Interviewer: The target is a DUF2283 domain-containing protein from Methanobrevibacter: MKSKDKIFEVEYFYNESIDTLGIKVKRDFQYGQTVEMDEGILLDFDIDNVPTALELLNASEKLSVPKESFEKMHCFNMKVCVDKDSILMCAIFGFMIPNKDDEYELNYFIENNFDFVPTETELVIV

The starting nanobody, numbered sequentially rather than by an antibody scheme, is: EVQLVESGGGLVKPGGSLRLSCAASGFTFSDNNMAWFRQAPGKEREFVSKISDDGRTSYADSVKGRFTISRDNAKNSLYLQMNSLRAEDTAVYYCARGDGDFTTAISIWGQGTLVTVSS

The predicted pose of the binder on its target:
Amino acid sequence: MKSKDKIFEVEYFYNESIDTLGIKVKRDFQYGQTVEMDEGILLDFDIDNVPTALELLNASEKLSVPKESFEKMHCFNMKVCVDKDSILMCAIFGFMIPNKDDEYELNYFIENNFDFVPTETELVIV
Amino acid sequence: EVQLVESGGGLVKPGGSLRLSCAASGFTFSDNNMAWFRQAPGKEREFVSKISDDGRTSYADSVKGRFTISRDNAKNSLYLQMNSLRAEDTAVYYCARGDGDFTTAISIWGQGTLVTVSS
Repeated sequence: MKSKDKIFEVEYFYNESIDTLGIKVKRDFQYGQTVEMDEGILLDFDIDNVPTALELLNASEKLSVPKESFEKMHCFNMKVCVDKDSILMCAIFGFMIPNKDDEYELNYFIENNFDFVPTETELVIV
Repeated sequence: EVQLVESGGGLVKPGGSLRLSCAASGFTFSDNNMAWFRQAPGKEREFVSKISDDGRTSYADSVKGRFTISRDNAKNSLYLQMNSLRAEDTAVYYCARGDGDFTTAISIWGQGTLVTVSS
């Protein structure tokens, strides 16, 4: 039996005026800290060091999509893998683009300079 | 209506200090996470610092050890103490309120306050 206790449903918000996409878990949590995976790519964790949100500054440029695409983001899947030496994030975005359905992928890897225990977490829309 | 009004910007020499303030109104300040962002001329907006409603803080790597975020819930105010300022800290600084548990992805609510670090 596979453990799925680290899979969380999310909701998202897009602020077009500053081109910022926020994706957060629907559950209540107590904010712990924010990890910058790369410039303008922010991963939030709760006090138990469980991922709770992804925040993308300049999101349309990072994903190479028109800003209008965020009106119909129909899927999102992000896996965050923490091990002793690293934090790995892989996120897949699906947008309803006229005449085309496309998936867009972001992958980031940083050194784990935090006191996080090894975990695997998945954040999903729908 | 929600309002965030930043103040405290100005001209300062490298190595100097400034303290920014953000006066908040139109919402229950103590229930909200708050953040500072900045945008330099010709650059993208970037994260500076975040503070949760219960006082947990995070900083961008570029400002760790030099900047301190704080809040005074009795005064509905957010602060940023900036020490050891460098030319690359020159930017318009924005106060932001999180929607729920977001503080960096939802909005920039103020008009900003300009900080210029120059000889």

Designer: All the structures and binding effects discussed here are computed predictions, not measurements.

Interviewer: Is Phe102→Asp, in the binder's CDR3 loop, an upgrade?

Designer: No, a large predicted downgrade. The phenylalanine rests against target Phe13, Gly22, Ile23, Lys24 and Ala53, whereas the aspartate design has no reliable placement on the target. This largely nonpolar patch probably cannot compensate a charged group for losing its surrounding water. The starting design remains the current lead.

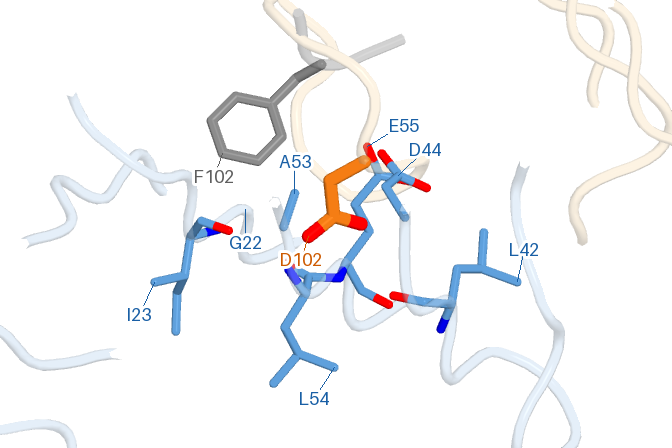
Phe102→Asp overlaid on the earlier pose, with the old side chain gray, the new one orange, and target residues including Gly22, Ile23 and Ala53 blue. Dashes in these pictures mark polar contacts in a single prediction; a bond that most other predictions lack is treated as absent in the text.

Interviewer: How does the Thr104→Ala design bind compared with the current lead?

Designer: It is predicted to bind more tightly, and becomes the current lead. In CDR3, Thr104 hydrogen-bonds to target Glu55, while alanine makes no consistent contact in this design. Losing a bond doesn't explain a gain, but a smaller side chain may let the loop settle more easily against the target.

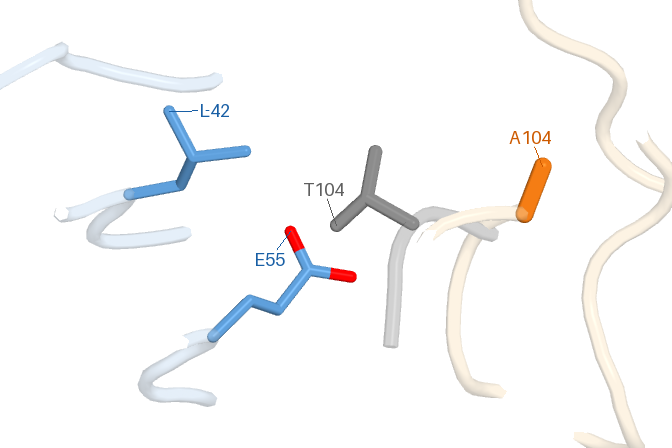
Thr104→Ala beside target Leu42 and Glu55.

Interviewer: Does Asp54→Gly, in CDR2, make the association less stable?

Designer: No, predicted stability is about the same. The aspartate's hydrogen bond to target Gln30 disappears, and elsewhere binder Ala105 comes against target Phe13. Either that bond is worth little or the changes offset each other. The current lead keeps Asp54.

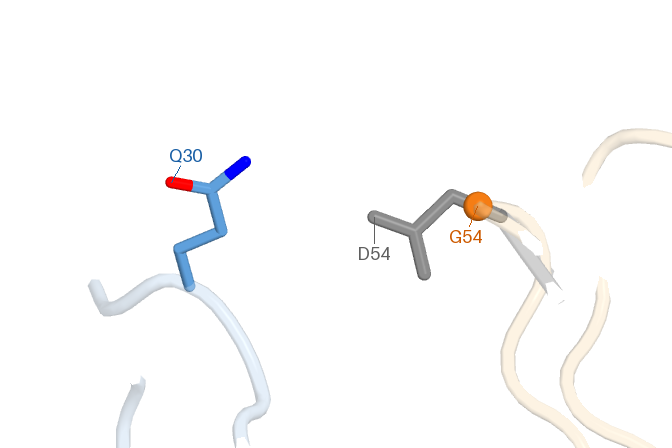
Asp54→Gly beside target Gln30.

Interviewer: Is Lys50→Asn, also in CDR2, an upgrade?

Designer: No, a predicted downgrade, so lysine stays. It lies against target Tyr31, hydrogen-bonds to Thr34 and forms salt bridges with Asp44 and Glu55. Asparagine hydrogen-bonds to target Tyr31 and Thr34, but it is short and neutral. Leaving those acidic residues without their positive partner is the likely cost.

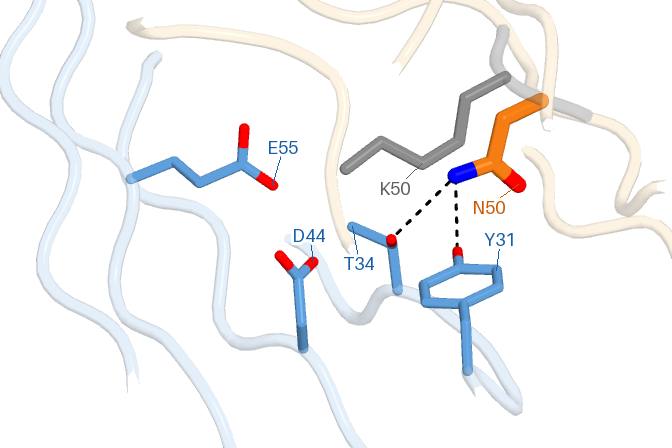
Lys50→Asn among target Tyr31, Thr34, Asp44 and Glu55.

Interviewer: Describe how the Asp101→Gly design binds compared with the current lead.

Designer: It binds more tightly in the prediction, and takes over as the current lead. The CDR3 aspartate sits against target Lys24 and Phe29, while glycine only grazes target Lys24 and Asp44. Removing a negative charge near an acidic surface may help, as may glycine's freer backbone, but the contacts don't settle it.

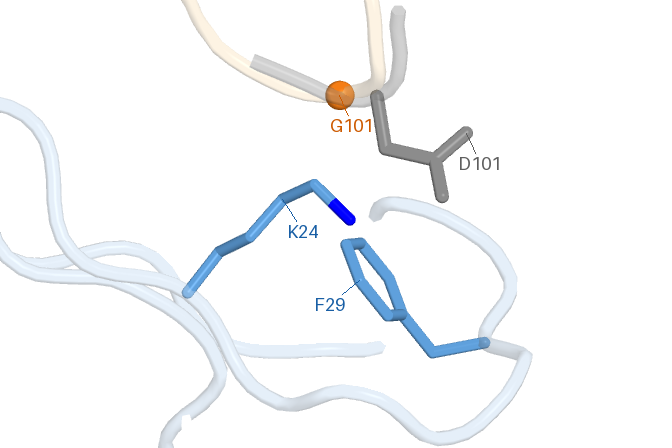
Asp101→Gly near target Lys24 and Phe29.

Interviewer: Does Ala105→Ile, further along CDR3, make the association less stable?

Designer: Yes, it is predicted to be less stable, and alanine stays. Both residues make a backbone hydrogen bond to target Glu55, and isoleucine adds contact with target Phe13, Thr20 and Gly22. More contact need not mean a better fit: the branched side chain may crowd a closely fitting loop.

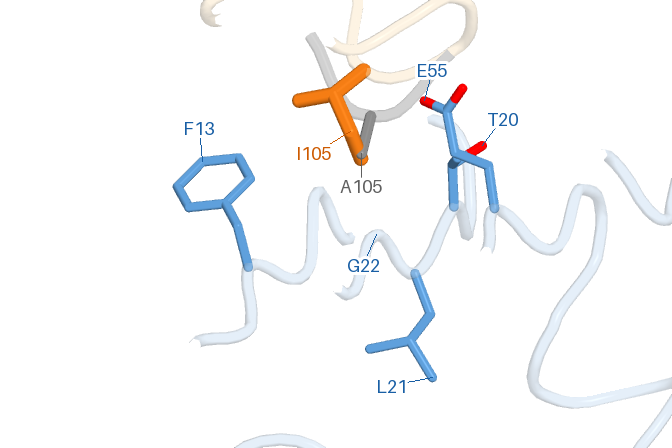
Ala105→Ile with target Phe13, Thr20, Leu21, Gly22 and Glu55.

Interviewer: Is Phe102→Leu/Ile106→Val an upgrade?

Designer: Yes, a predicted upgrade, and both CDR3 replacements enter the current lead. Leucine keeps the phenylalanine's contacts with target Gly22, Lys24 and Glu55, giving up Phe13 and Ile23. Binder Ile106 has no consistent contact just before the change, whereas valine makes a backbone hydrogen bond to target Asn15. Smaller hydrophobic side chains may seat the loop better, though neither replacement can be credited alone.

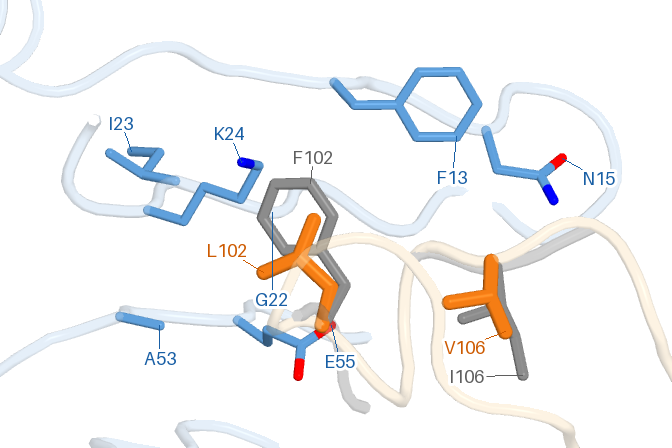
Phe102→Leu/Ile106→Val with target residues including Phe13, Asn15, Gly22, Lys24 and Glu55.

Interviewer: How does Arg56→Ser/Thr103→Ile bind compared with the current lead?

Designer: Much more weakly, by prediction, so neither is kept. In CDR2, Arg56 hydrogen-bonds to the backbone of target Tyr31 and lies along Tyr31, Gly32 and Ile47. Serine only touches that tyrosine. In CDR3, isoleucine keeps the threonine's backbone bond to target Glu55 and also presses against that residue. Losing arginine's reach plausibly hurts, but this design cannot separate the two effects.

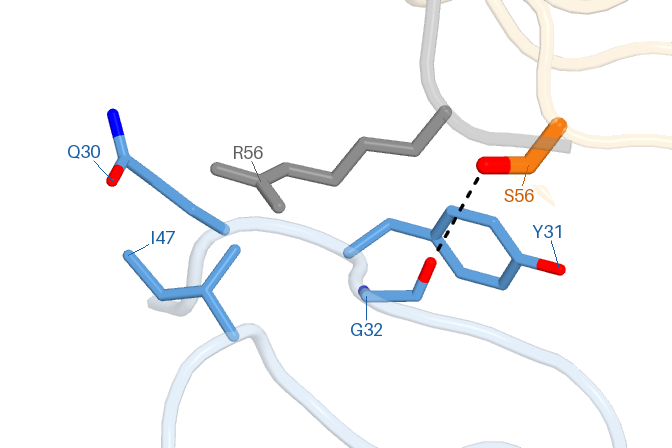
Arg56→Ser beside target Gln30, Tyr31, Gly32 and Ile47.

Interviewer: Does Thr103→Ile/Ala105→Leu make the association less stable?

Designer: Yes, far less stable in the prediction, and the current lead stands. Binder Ile103 keeps the backbone bond to target Glu55 and adds packing against Thr20, Glu55 and Leu57. At binder position 105, alanine's contacts with target Thr20 and Leu21 and its backbone bond to Glu55 give way to a leucine contact with Phe13. The binder shifts, and its framework Phe37 leaves target Leu57, suggesting that the added bulk doesn't fit the earlier arrangement.

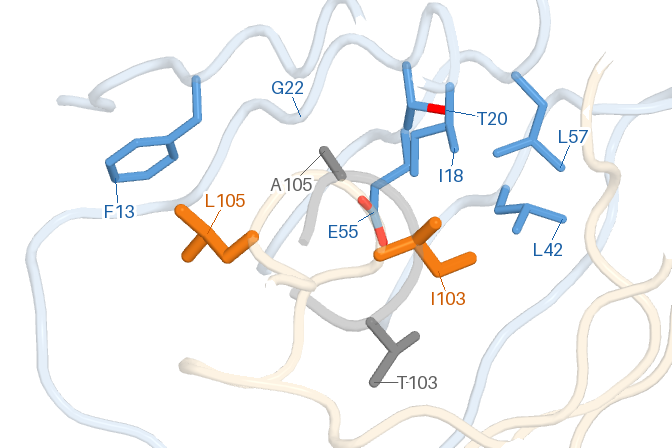
Thr103→Ile/Ala105→Leu with target residues including Phe13, Thr20, Glu55 and Leu57.

Interviewer: Is Lys50→Ile an upgrade?

Designer: No, a predicted downgrade, and it is set aside. Isoleucine preserves the contact with target Tyr31 but cannot form the lysine's salt bridge with target Asp44. Since both a polar and a hydrophobic neutral residue fall short here, the positive charge probably matters.

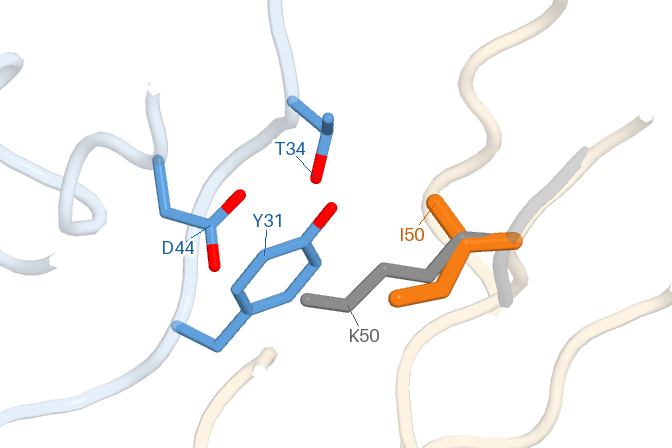
Lys50→Ile near target Tyr31, Thr34 and Asp44.

Interviewer: Describe how Ala105→Leu/Ser107→Asp, both in CDR3, binds compared with the current lead.

Designer: It is expected to bind far more weakly, and is not carried forward. Leucine again trades alanine's contacts for target Phe13. Binder Ser107 just brushes target Asn15, and aspartate finds no regular partner. The framework also suffers: binder Phe37, Glu44 and Phe47 lose their respective contacts with target Leu57, Lys62 and Thr34. The disturbance seems to spread beyond the loop.

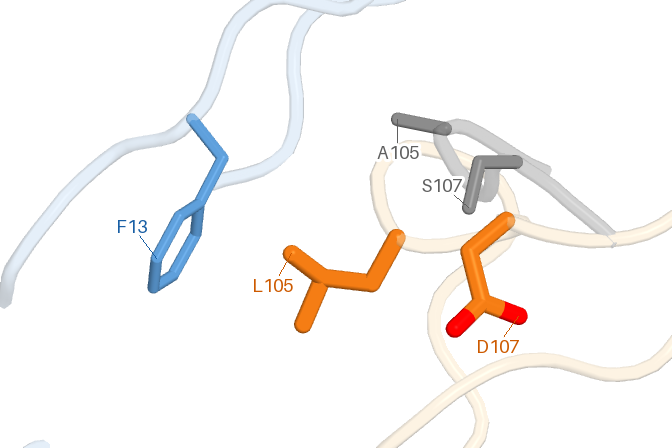
Ala105→Leu/Ser107→Asp near target Phe13, with the old binder overlaid on the new pose.

Interviewer: Does Gly100→Asp/Ala105→Leu make the association less stable?

Designer: Yes, modelled stability falls, so the current lead is unchanged. CDR3 position 100 makes a backbone hydrogen bond to target Lys24 with either residue. Binder Leu105 reaches target Phe13, Tyr14, Asn15 and Thr20, but lacks alanine's contact with Leu21 and backbone bond to Glu55. That casts suspicion on leucine without isolating it.

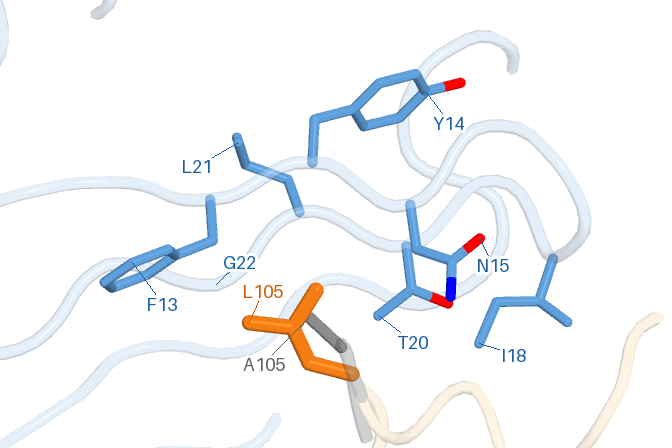
Ala105→Leu from the paired design, with target residues including Phe13, Tyr14, Asn15 and Thr20.

Interviewer: Is Ala105→Leu alone an upgrade?

Designer: No, a predicted downgrade, and alanine stays. Leucine keeps the backbone bond to target Glu55 and touches Phe13, Tyr14, Asn15, Thr20 and Gly22, though no longer Leu21. As with isoleucine, bulk is the likely problem. The pairings with Thr103→Ile and Ser107→Asp fare worse still, suggesting that those replacements add their own cost alongside leucine, while Gly100→Asp adds no clear one.

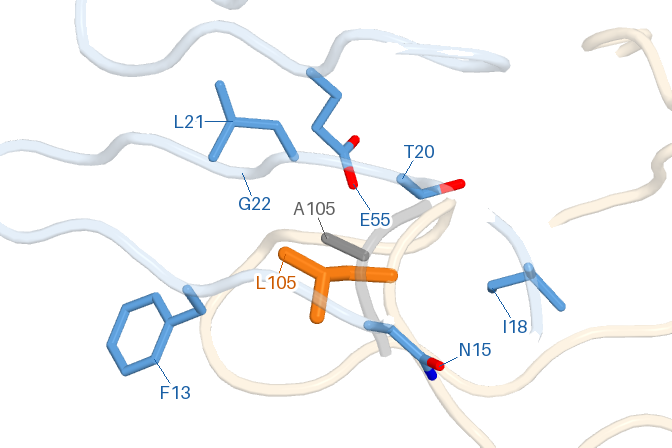
Ala105→Leu alone, with target residues including Phe13, Thr20, Leu21 and Glu55.

Interviewer: How does Arg56→Ser by itself bind compared with the current lead?

Designer: It is predicted to bind more weakly, so arginine stays. Serine still touches target Tyr31, but loses the bond to its backbone and the contacts with target Gly32 and Ile47, presumably because it is too short. The drop is smaller than with Arg56→Ser/Thr103→Ile, which again implicates isoleucine at binder position 103.

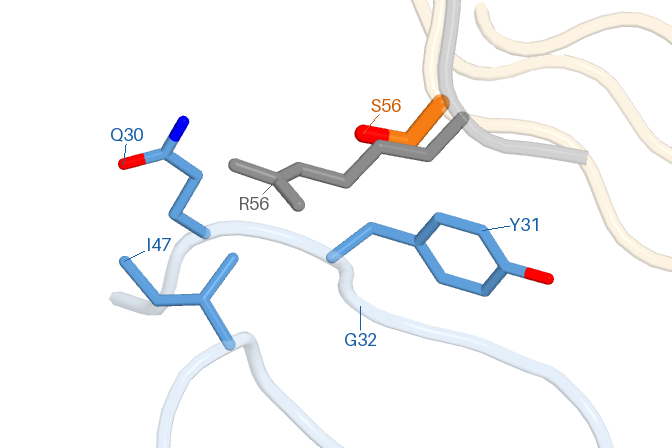
Arg56→Ser alone, beside target Gln30, Tyr31, Gly32 and Ile47.

Interviewer: Does Leu102→Asp make the association less stable?

Designer: Yes, it is predicted to be much less stable, and leucine is retained. Leucine nestles against target Gly22, Lys24 and Glu55, while aspartate again leaves the binder without a dependable bound arrangement. It removes a hydrophobic surface and would bring negative charge near target Glu55, both probably unfavorable.

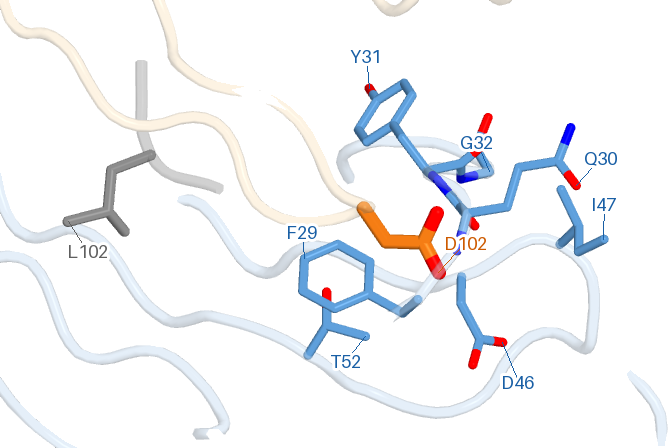
Leu102→Asp overlaid on the earlier pose, with target residues including Phe29, Tyr31, Asp46 and Ile47.

Interviewer: Is Gly98→Leu, near the start of CDR3, an upgrade?

Designer: No, a large predicted downgrade, so glycine stays. Neither residue consistently touches the target, so direct contacts don't explain it. Elsewhere, binder Phe37 and Arg56 lose their packing against target Leu57 and Tyr31, respectively, and binder Asp54 loses its bond to target Gln30. Glycine may allow a loop shape that leucine obstructs.

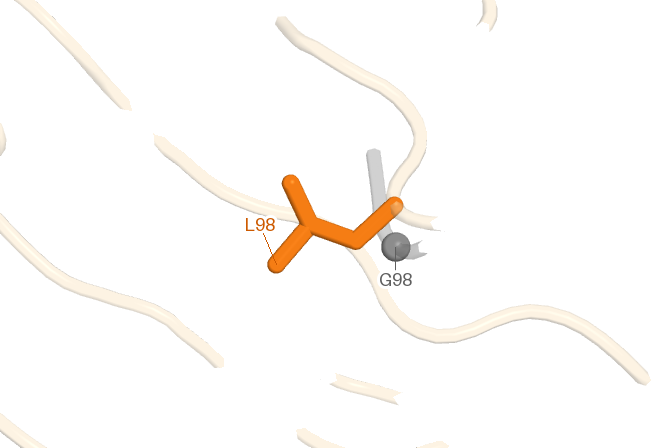
Gly98→Leu, with no target residue near enough to be drawn.

Interviewer: Describe how the Ala104→Gln design binds compared with the current lead.

Designer: Its predicted binding is far weaker, so alanine stays. In the current lead, Ala104 rests against target Glu55 and bonds to it through the backbone. Glutamine touches target Phe13 instead, and neighboring binder Ala105 loses its contact with target Thr20 and its backbone bond to Glu55. With alanine beating both threonine and glutamine, this position appears to need a small side chain.

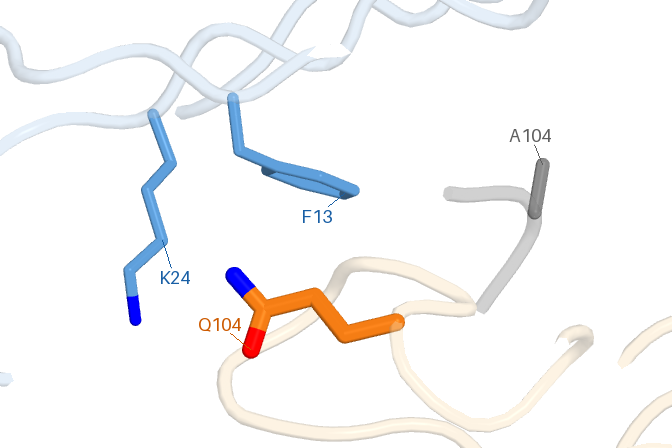
Ala104→Gln near target Phe13 and Lys24, with the old binder overlaid on the new pose.

Interviewer: Which design is best overall?

Designer: The one carrying Asp101→Gly/Phe102→Leu/Thr104→Ala/Ile106→Val. It is predicted to bind far better than the start, with a confidently modelled interface. Its sequence is: EVQLVESGGGLVKPGGSLRLSCAASGFTFSDNNMAWFRQAPGKEREFVSKISDDGRTSYADSVKGRFTISRDNAKNSLYLQMNSLRAEDTAVYYCARGDGGLTAAVSIWGQGTLVTVSS

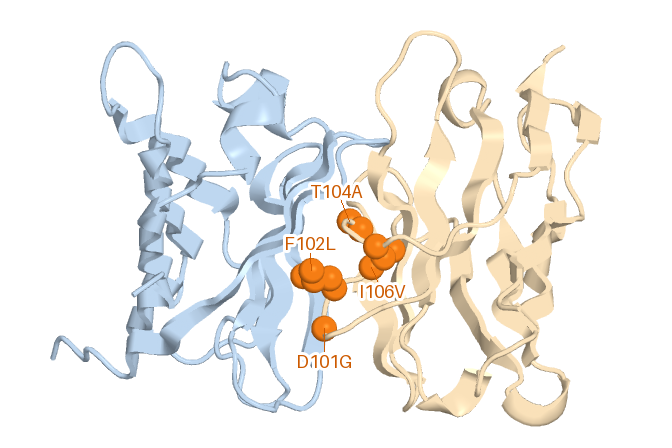
The whole final complex, with the target pale blue, the binder pale orange and the side chains that differ from the start as orange spheres.

Interviewer: What does this target want from a binder?

Designer: The predictions favor a CDR3 that lies close and bonds through its backbone: binder Gly100 to target Lys24, binder Thr103, Ala104 and Ala105 to target Glu55, and binder Val106 to target Asn15. That arrangement appears to suit glycine at binder positions 98 and 101, alanine at 104 and 105, and a hydrophobic side chain at 102, with leucine doing best when paired with Val106.

In CDR2, they favor long, positive side chains: Lys50 to pair with target Asp44, and Arg56 to stretch along target Tyr31, Gly32 and Ile47. Binder Ser52 and Ser58 also meet that tyrosine, while framework Phe37, Phe47 and Trp109 cover target Leu57, Leu42 and Ile18, respectively, though no replacement tests these positions.

The predictions argue against aspartate at binder position 102, neutral replacements at 50, shortening at 56, and bulk at 98, 104 or 105. Isoleucine at 103 and aspartate at 107 also look unfavorable, on evidence from pairs only. At 104 and 105 especially, a small side chain is favored even when a larger one reaches new parts of the target.